# Mutating an antibody Fv against a KTSC domain

The target, a KTSC domain-containing protein from Alphaproteobacteria: MPSTAISRIEYEPGTGTLDVRFQDSGRLYRYYDVPERVYAAFRKSVSKGRFFNDHIRDRYDFAHISADGPGRAAA

The starting Fv: VH: EVQLQQSGTVLARPGASVKMSCKASGYTFTSRYLHWVKQRPGQGLEWIGTIFPGDGDTSYNQKFKGKAKLTAVTSASTAYMEVSSLTNEDSAVYYCTRREYGADGLMFYWGQGTSVTVSS VL: DVLMTQTPLSLPVSLGDQASISCRSSQSLLSSLGNNLLEWYLQKPGQSPKLLIYKASNRASGVPDRFSGSGSGTDFTLKISRVEAEDLGVYYCFQHNKGRTFGGGTKLEIK

Folding the sequences together gives this model.
Amino acid sequence: MPSTAISRIEYEPGTGTLDVRFQDSGRLYRYYDVPERVYAAFRKSVSKGRFFNDHIRDRYDFAHISADGPGRAAA
Amino acid sequence: EVQLQQSGTVLARPGASVKMSCKASGYTFTSRYLHWVKQRPGQGLEWIGTIFPGDGDTSYNQKFKGKAKLTAVTSASTAYMEVSSLTNEDSAVYYCTRREYGADGLMFYWGQGTSVTVSS
Amino acid sequence: DVLMTQTPLSLPVSLGDQASISCRSSQSLLSSLGNNLLEWYLQKPGQSPKLLIYKASNRASGVPDRFSGSGSGTDFTLKISRVEAEDLGVYYCFQHNKGRTFGGGTKLEIK
């Protein structure tokens, strides 16, 4: 599975909010209460997709935020 | 409905420890941070620390490191705070609180508070 | 540590008055996502604090529209357009951009 499936990552330390945008769908997912140390490891990981699947996807609550539209790079 | 039910009033002697509880219901206990706040009589609010019950991650206000210890028992959906080496300065109401940013904006929940009185 | 300074410490009013409470932080509260991580709380005697405003200007659910928050960066204001008896109590600002710090409180009370 290609690591490029995630096109952008943003993090707000004060709320533990982690925004993840997927390249194929353009969808933005907002994960809540993610510890800063988890974000730091995610940022440094060699494979963003693998790290996400192993450490984030099923561990934290999230919501889907509206996509920017077809073909746009993630924010 | 989210509820945070705290344990009852504690009378304690200087030098002792107190362990108080915060029982959570109405949400997935392991998926969100729980915070603890201190309020001395006639004084403002102080943040003590936070715990993520899902993995036991804690963070403390530097003032309370070594003074407060936060734990959680996930099978009981209950968080605990132990305050050690009690002095008169520890006489306060202690709150557990949870906030949640989500699609419907910020949701917040406070326990009713646990009153601790330290007297000789 | 981020220091939070509230003014005034006490704000005597008559019912129906406008009220304005100031909160200033020693560091910017503007987050990496562009949010001002500042909240306002009201605590009535014998009660837990109740959230009024989050992200500087957003009213929490169930909060009347006579409450409004404004400001950005380091300077923030809570306004009450027409004070009612249920609004009396102690108001706290709270920052959570870097660490977590409450302001010292402002007591809104009858003249």

Binder residues carry H: or L: for the heavy or light chain, target residues have no prefix, and numbering runs sequentially along each chain. None of these binders was made or assayed; all structures and binding effects are predictions.

The site had two sides. The light chain met the target's strand and loop around E12, G14 and T15. The heavy chain covered Y32 and D33, reaching R37 in a helix and Y60 and D61 in another loop.

## 1. H:D57Y and L:R100Y

With H:D57Y and L:R100Y in the binder, predicted affinity fell far below that of the starting design. H:D57, in CDR-H2, had formed a salt bridge with R37, while L:R100, in CDR-L3, had hydrogen-bonded to the G14 backbone. The mutant could not be placed confidently on the target. Tyrosine cannot form that salt bridge and lacks arginine's flexible reach, so either mutation could have been responsible.

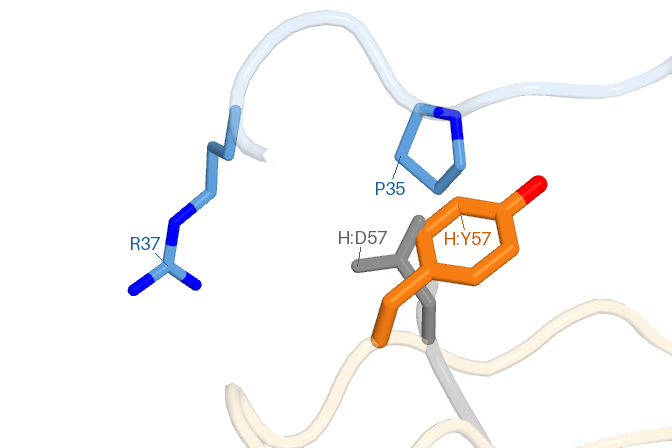
H:D57Y beside P35 and R37, with the old side chain gray, the new one orange and target residues blue. These views use one predicted model apiece and draw its polar contacts as dashes; the discussion ignores those that don't recur across predictions.

## 2. L:L33Y

In the model, L:L33Y appeared to leave the binder much worse at binding the target. This CDR-L1 leucine had rested against E10, E12 and T17, and the tyrosine mutant found no reliable binding position. A long, rigid ring may not fit where a compact, branched side chain did.

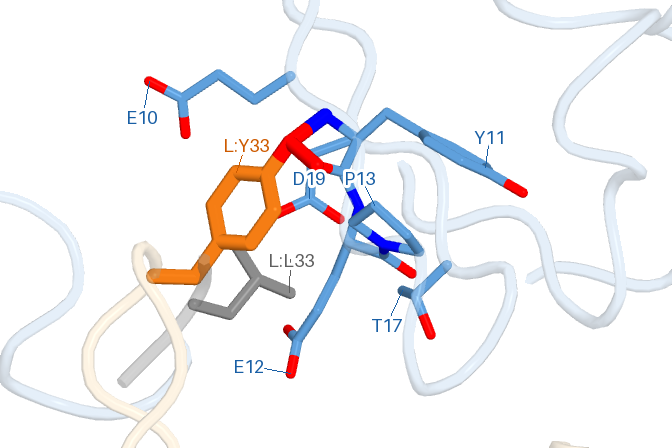
L:L33Y with target residues E10 to P13, T17 and D19.

## 3. H:R32D and L:H96N

H:R32D with L:H96N was predicted to compromise binding severely. In CDR-H1, H:R32 had lain against Y32 and D33 and formed a salt bridge with D61; in CDR-L3, L:H96 had hydrogen-bonded to the G14 backbone. No dependable complex emerged. I suspect the charge reversal, which would put an acid beside D33 and D61, but it was not tried alone.

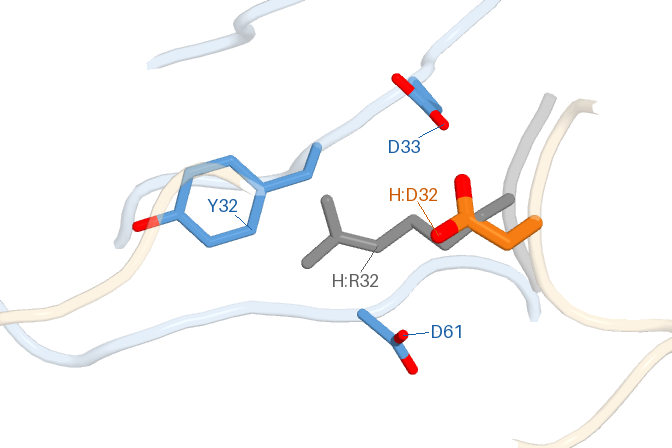
H:R32D laid onto the earlier pose, near Y32, D33 and D61.

## 4. H:Y33H and H:Y101H

When H:Y33H and H:Y101H went in, computed affinity dropped steeply. H:Y33, in CDR-H1, had touched D33 and hydrogen-bonded to it through its own backbone, while H:Y101, in CDR-H3, had leaned on T15 and Y32. The mutant's placement was too uncertain to interpret. Smaller, more polar histidines plausibly covered these surfaces less well. The starting design remained the best so far.

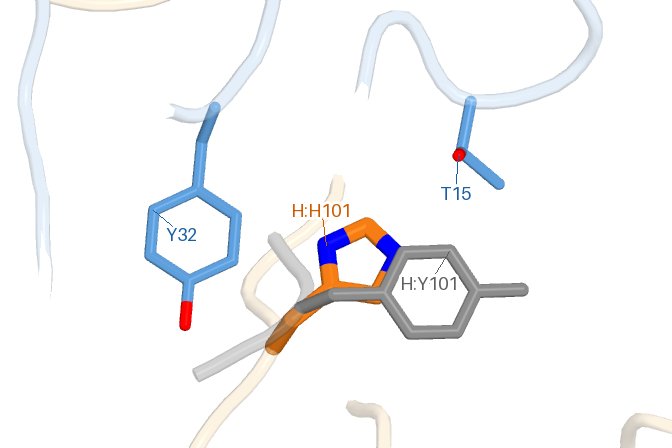
H:Y101H superimposed on the earlier pose, with T15 and Y32.

## 5. H:D55F and L:K55L

H:D55F with L:K55L left the binder far better at binding in the model. In CDR-H2, H:D55 had formed a salt bridge with R37; phenylalanine instead lay across P35, R37 and V38. Proline, valine and an arginine's aliphatic stem offer a good surface for a ring. Position L:55, in CDR-L2, made no consistent contact before or after, so the phenylalanine is the likelier contributor, though unproven.

Elsewhere, H:Y33 reached P35, H:R32 gained a hydrogen bond to the R59 backbone, and the H:Y101 backbone gained one to D61. H:D57 stopped packing against R37, and L:H96 lost its bond to G14. This became the best design so far.

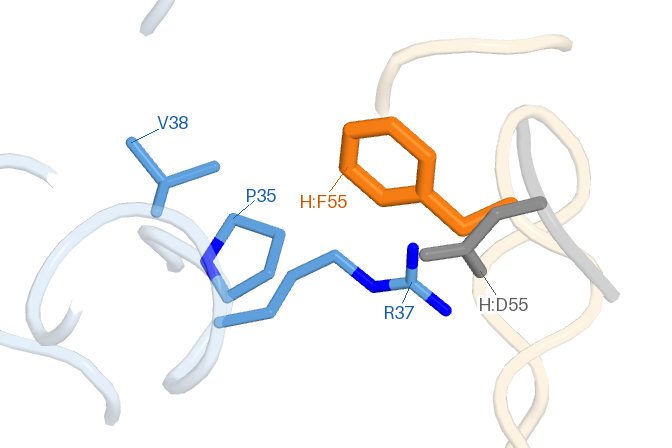
H:D55F against P35, R37 and V38, with the old binder laid onto the new pose.

## 6. H:Y101W and L:H96L

H:Y101W together with L:H96L appeared to boost predicted binding. Tryptophan kept the tyrosine's packing against Y32 and D61 and its backbone hydrogen bond to D61. Leucine, like the histidine, sat against T15. A broader ring or a greasier neighbor for the threonine methyl might have helped, but the unchanged contacts cannot say which. Both mutations were carried forward.

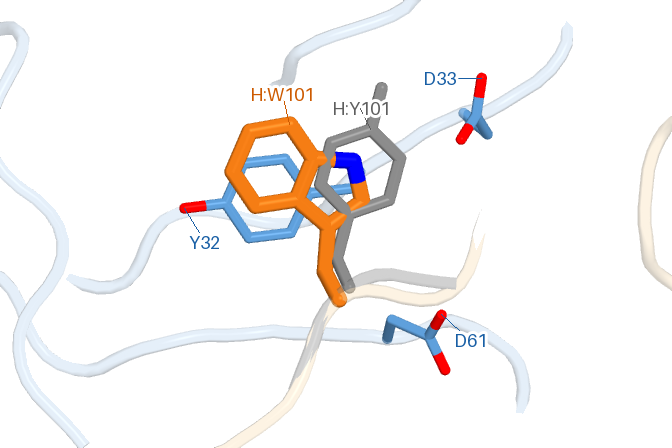
H:Y101W near Y32, D33 and D61.

## 7. H:F55Q and L:S32V

Putting in H:F55Q and L:S32V sent predicted affinity far below the best design so far. Glutamine held on to P35 but not R37 or V38. In CDR-L1, L:S32 had hydrogen-bonded to the Y11 backbone, whereas valine, lacking a hydroxyl, only brushed E10 and Y11. H:R32 also lost its bond to R59, and H:F52 left Y60. With both sides disturbed, the cost could not be assigned to one mutation.

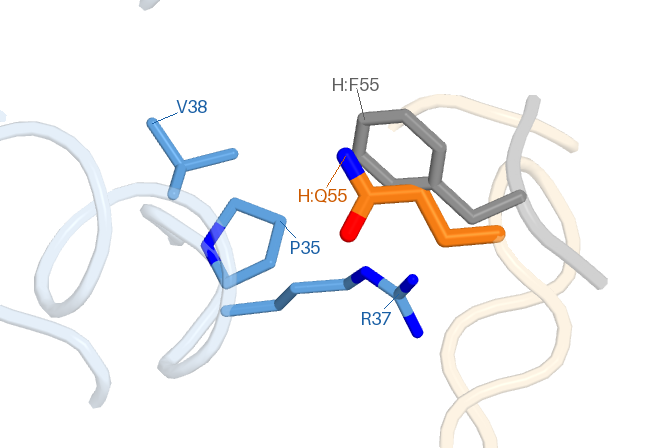
H:F55Q with P35, R37 and V38.

## 8. H:S31N

In the model, H:S31N made the Fv better at binding the target. This CDR-H1 serine had initially hydrogen-bonded to D61, but by now only grazed R59 and Y60. Asparagine did the same, so the contacts did not explain the gain. The mutant became the best design so far.

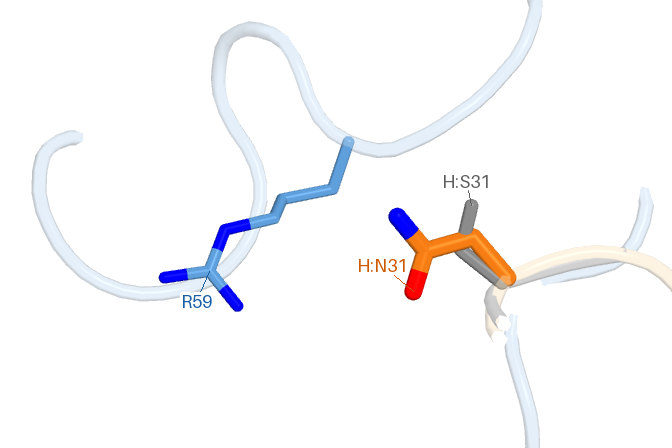
H:S31N near R59.

## 9. H:G102S

H:G102S appeared to be roughly neutral for predicted binding. Neither residue at this CDR-H3 position stayed in touch with the target. The loop apparently tolerated a small side chain, but the mutation was not kept.

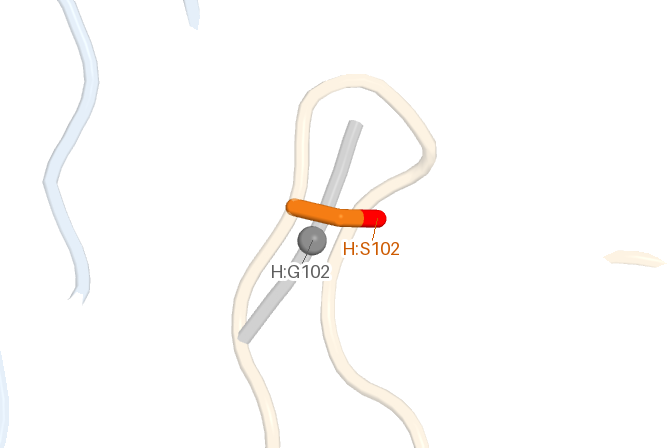
H:G102S, with no target residue close enough to draw.

## 10. H:F52Y and H:W101Y

With H:F52Y and H:W101Y, computed affinity fell. In CDR-H2, H:F52 had touched both P35 and Y60, while tyrosine retained only P35. At H:101, tyrosine preserved the tryptophan's contacts with Y32 and D61. That made the added hydroxyl at H:52 my main suspect, though the pair could not settle it.

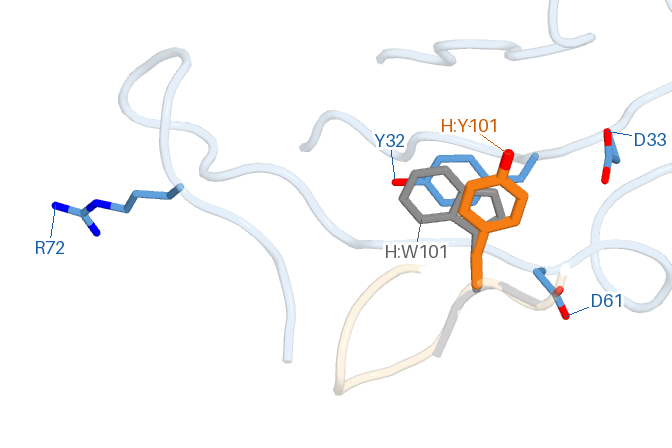
H:W101Y with Y32, D33, D61 and R72.

## 11. H:F52L

H:F52L alone left the modelled binder worse at binding. Leucine kept P35 but exchanged Y60 for R37, and the Fv shifted on the target. New hydrogen bonds joined H:Y33 to the E36 backbone and the H:A103 backbone to D61, and H:W101 reached T15. However, H:R32 lost its links to R59 and D61, and H:Y33 came off D33.

Both replacements for H:F52 had now lost Y60, suggesting that a plain phenyl ring best spanned the gap to P35.

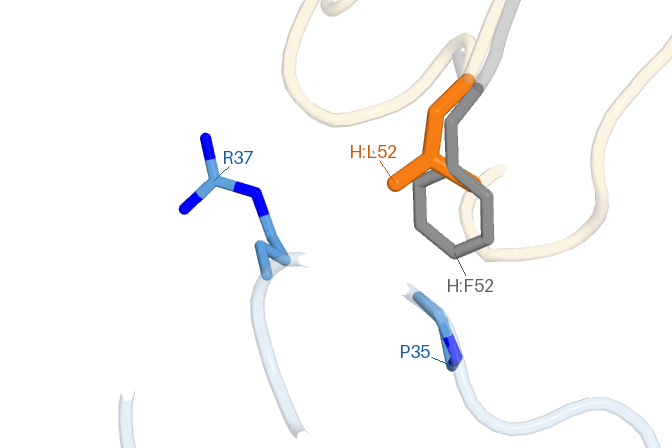
H:F52L near P35 and R37, with the old binder laid onto the new pose.

## 12. L:S31N

L:S31N was predicted to compromise binding badly. This CDR-L1 serine had nestled against E12 and hydrogen-bonded to it; asparagine scarcely reached it. L:N35 also lost its hydrogen bond to E12, L:L37 its packing there, and L:S32 its bond to the Y11 backbone. Asparagine can donate hydrogen bonds too, so its size and geometry probably unsettled a closely fitted loop.

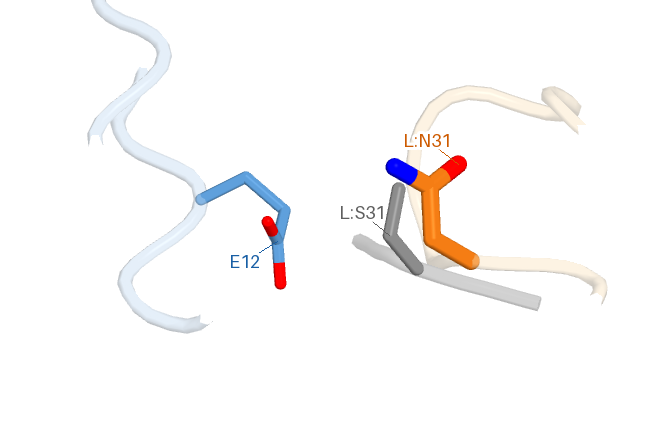
L:S31N beside E12.

## 13. H:E100K and L:L96G

When H:E100K and L:L96G were introduced, predicted affinity declined. In CDR-H3, lysine was as marginal to D61 as glutamate had been, although H:R98 gained a salt bridge there. Glycine gave up the leucine's packing on T15, only skimming it and G14, and L:R100 lost its bond to the G14 backbone. The loosened light-chain grip may have outweighed the new charge pair.

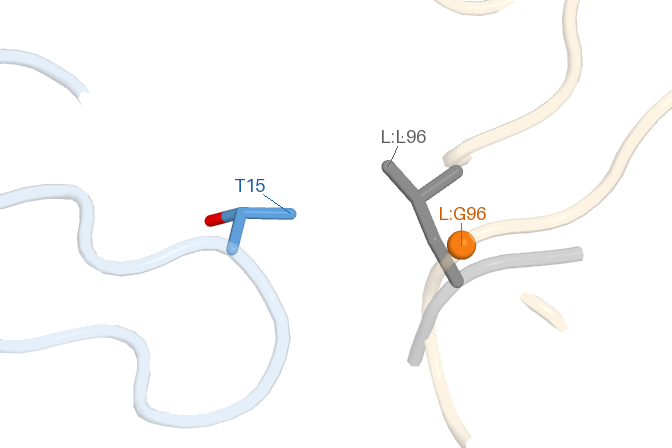
L:L96G next to T15.

## 14. H:W101Y and H:F108Y

In the model, H:W101Y with H:F108Y left binding about where it was. Tyrosine again reproduced the tryptophan's contacts, and H:108, also in CDR-H3, made no lasting contact as either residue. H:R99 gained packing and a salt bridge with D33. Either tryptophan mattered little or other changes compensated for its loss. The best design so far stood.

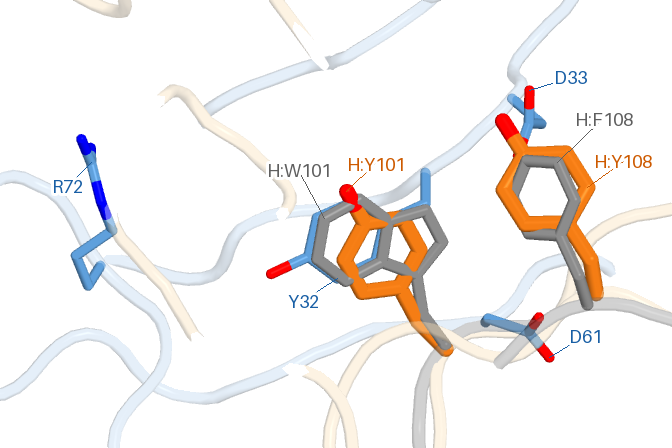
H:W101Y and H:F108Y with Y32, D33, D61 and R72.

## 15. H:R99K and L:S32Y

H:R99K with L:S32Y appeared to weaken predicted binding. At H:99, in CDR-H3, both basic residues stayed on the fringe of D33 and D61. Tyrosine at L:32 made only glancing contact with Y11 and, like valine earlier, lost the backbone hydrogen bond. Its hydroxyl probably sat too far out to replace the serine's, though neither L:32 mutation was tried alone.

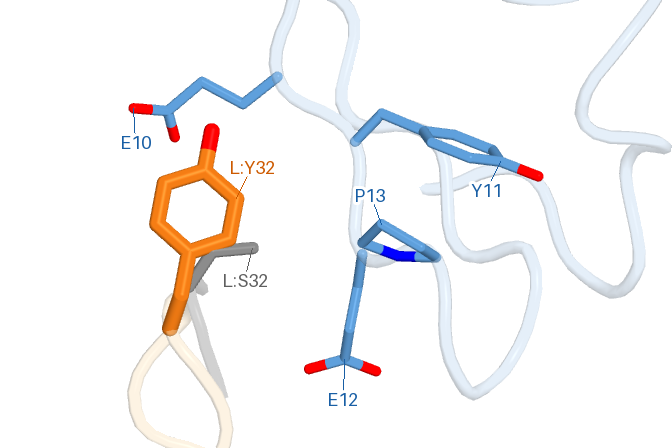
L:S32Y along target residues E10 to P13.

## The best design and what the target wants

Design 8 was the best overall, carrying H:S31N, H:D55F, H:Y101W, L:K55L and L:H96L. It had a confidently modelled interface and far better predicted binding than the start.

Its sequence: VH: EVQLQQSGTVLARPGASVKMSCKASGYTFTNRYLHWVKQRPGQGLEWIGTIFPGFGDTSYNQKFKGKAKLTAVTSASTAYMEVSSLTNEDSAVYYCTRREWGADGLMFYWGQGTSVTVSS VL: DVLMTQTPLSLPVSLGDQASISCRSSQSLLSSLGNNLLEWYLQKPGQSPKLLIYLASNRASGVPDRFSGSGSGTDFTLKISRVEAEDLGVYYCFQLNKGRTFGGGTKLEIK

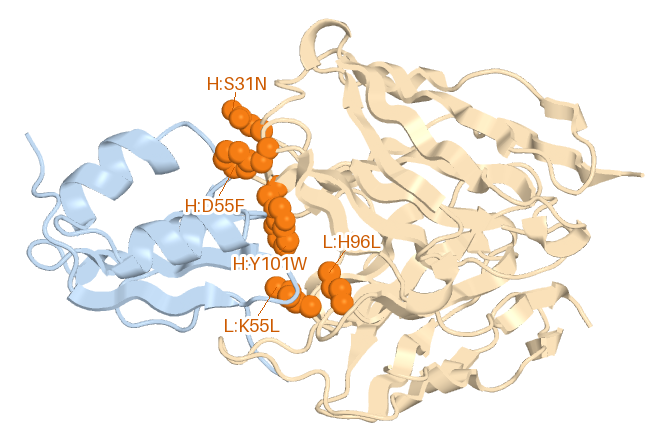
The final complex, target pale blue and binder pale orange, with mutated side chains as orange spheres.

Around P35, the predictions favor aromatic cover: phenylalanine at H:55 reaching R37 and V38, phenylalanine at H:52 reaching Y60, and tyrosine at H:33 reaching D33. Against Y32 and D61, they favor tryptophan or tyrosine at H:101. They also support keeping the charge pairs of H:R32 with D61 and H:D57 with R37, and, for unclear reasons, asparagine at H:31.

On the light-chain side, they favor small hydrogen-bond donors, with L:S31 and L:N35 engaging E12 and L:S32 the Y11 backbone. Leucines suit L:33, L:37 and L:96, while L:R100 holds the G14 backbone.

The clearest things to avoid, from single mutations, are larger replacements at L:31 and L:33 and leucine at H:52. Paired mutations argue more tentatively against an acid at H:32, histidines at H:33 and H:101, and losing the ring at H:55, the serine at L:32 or the side chain at L:96.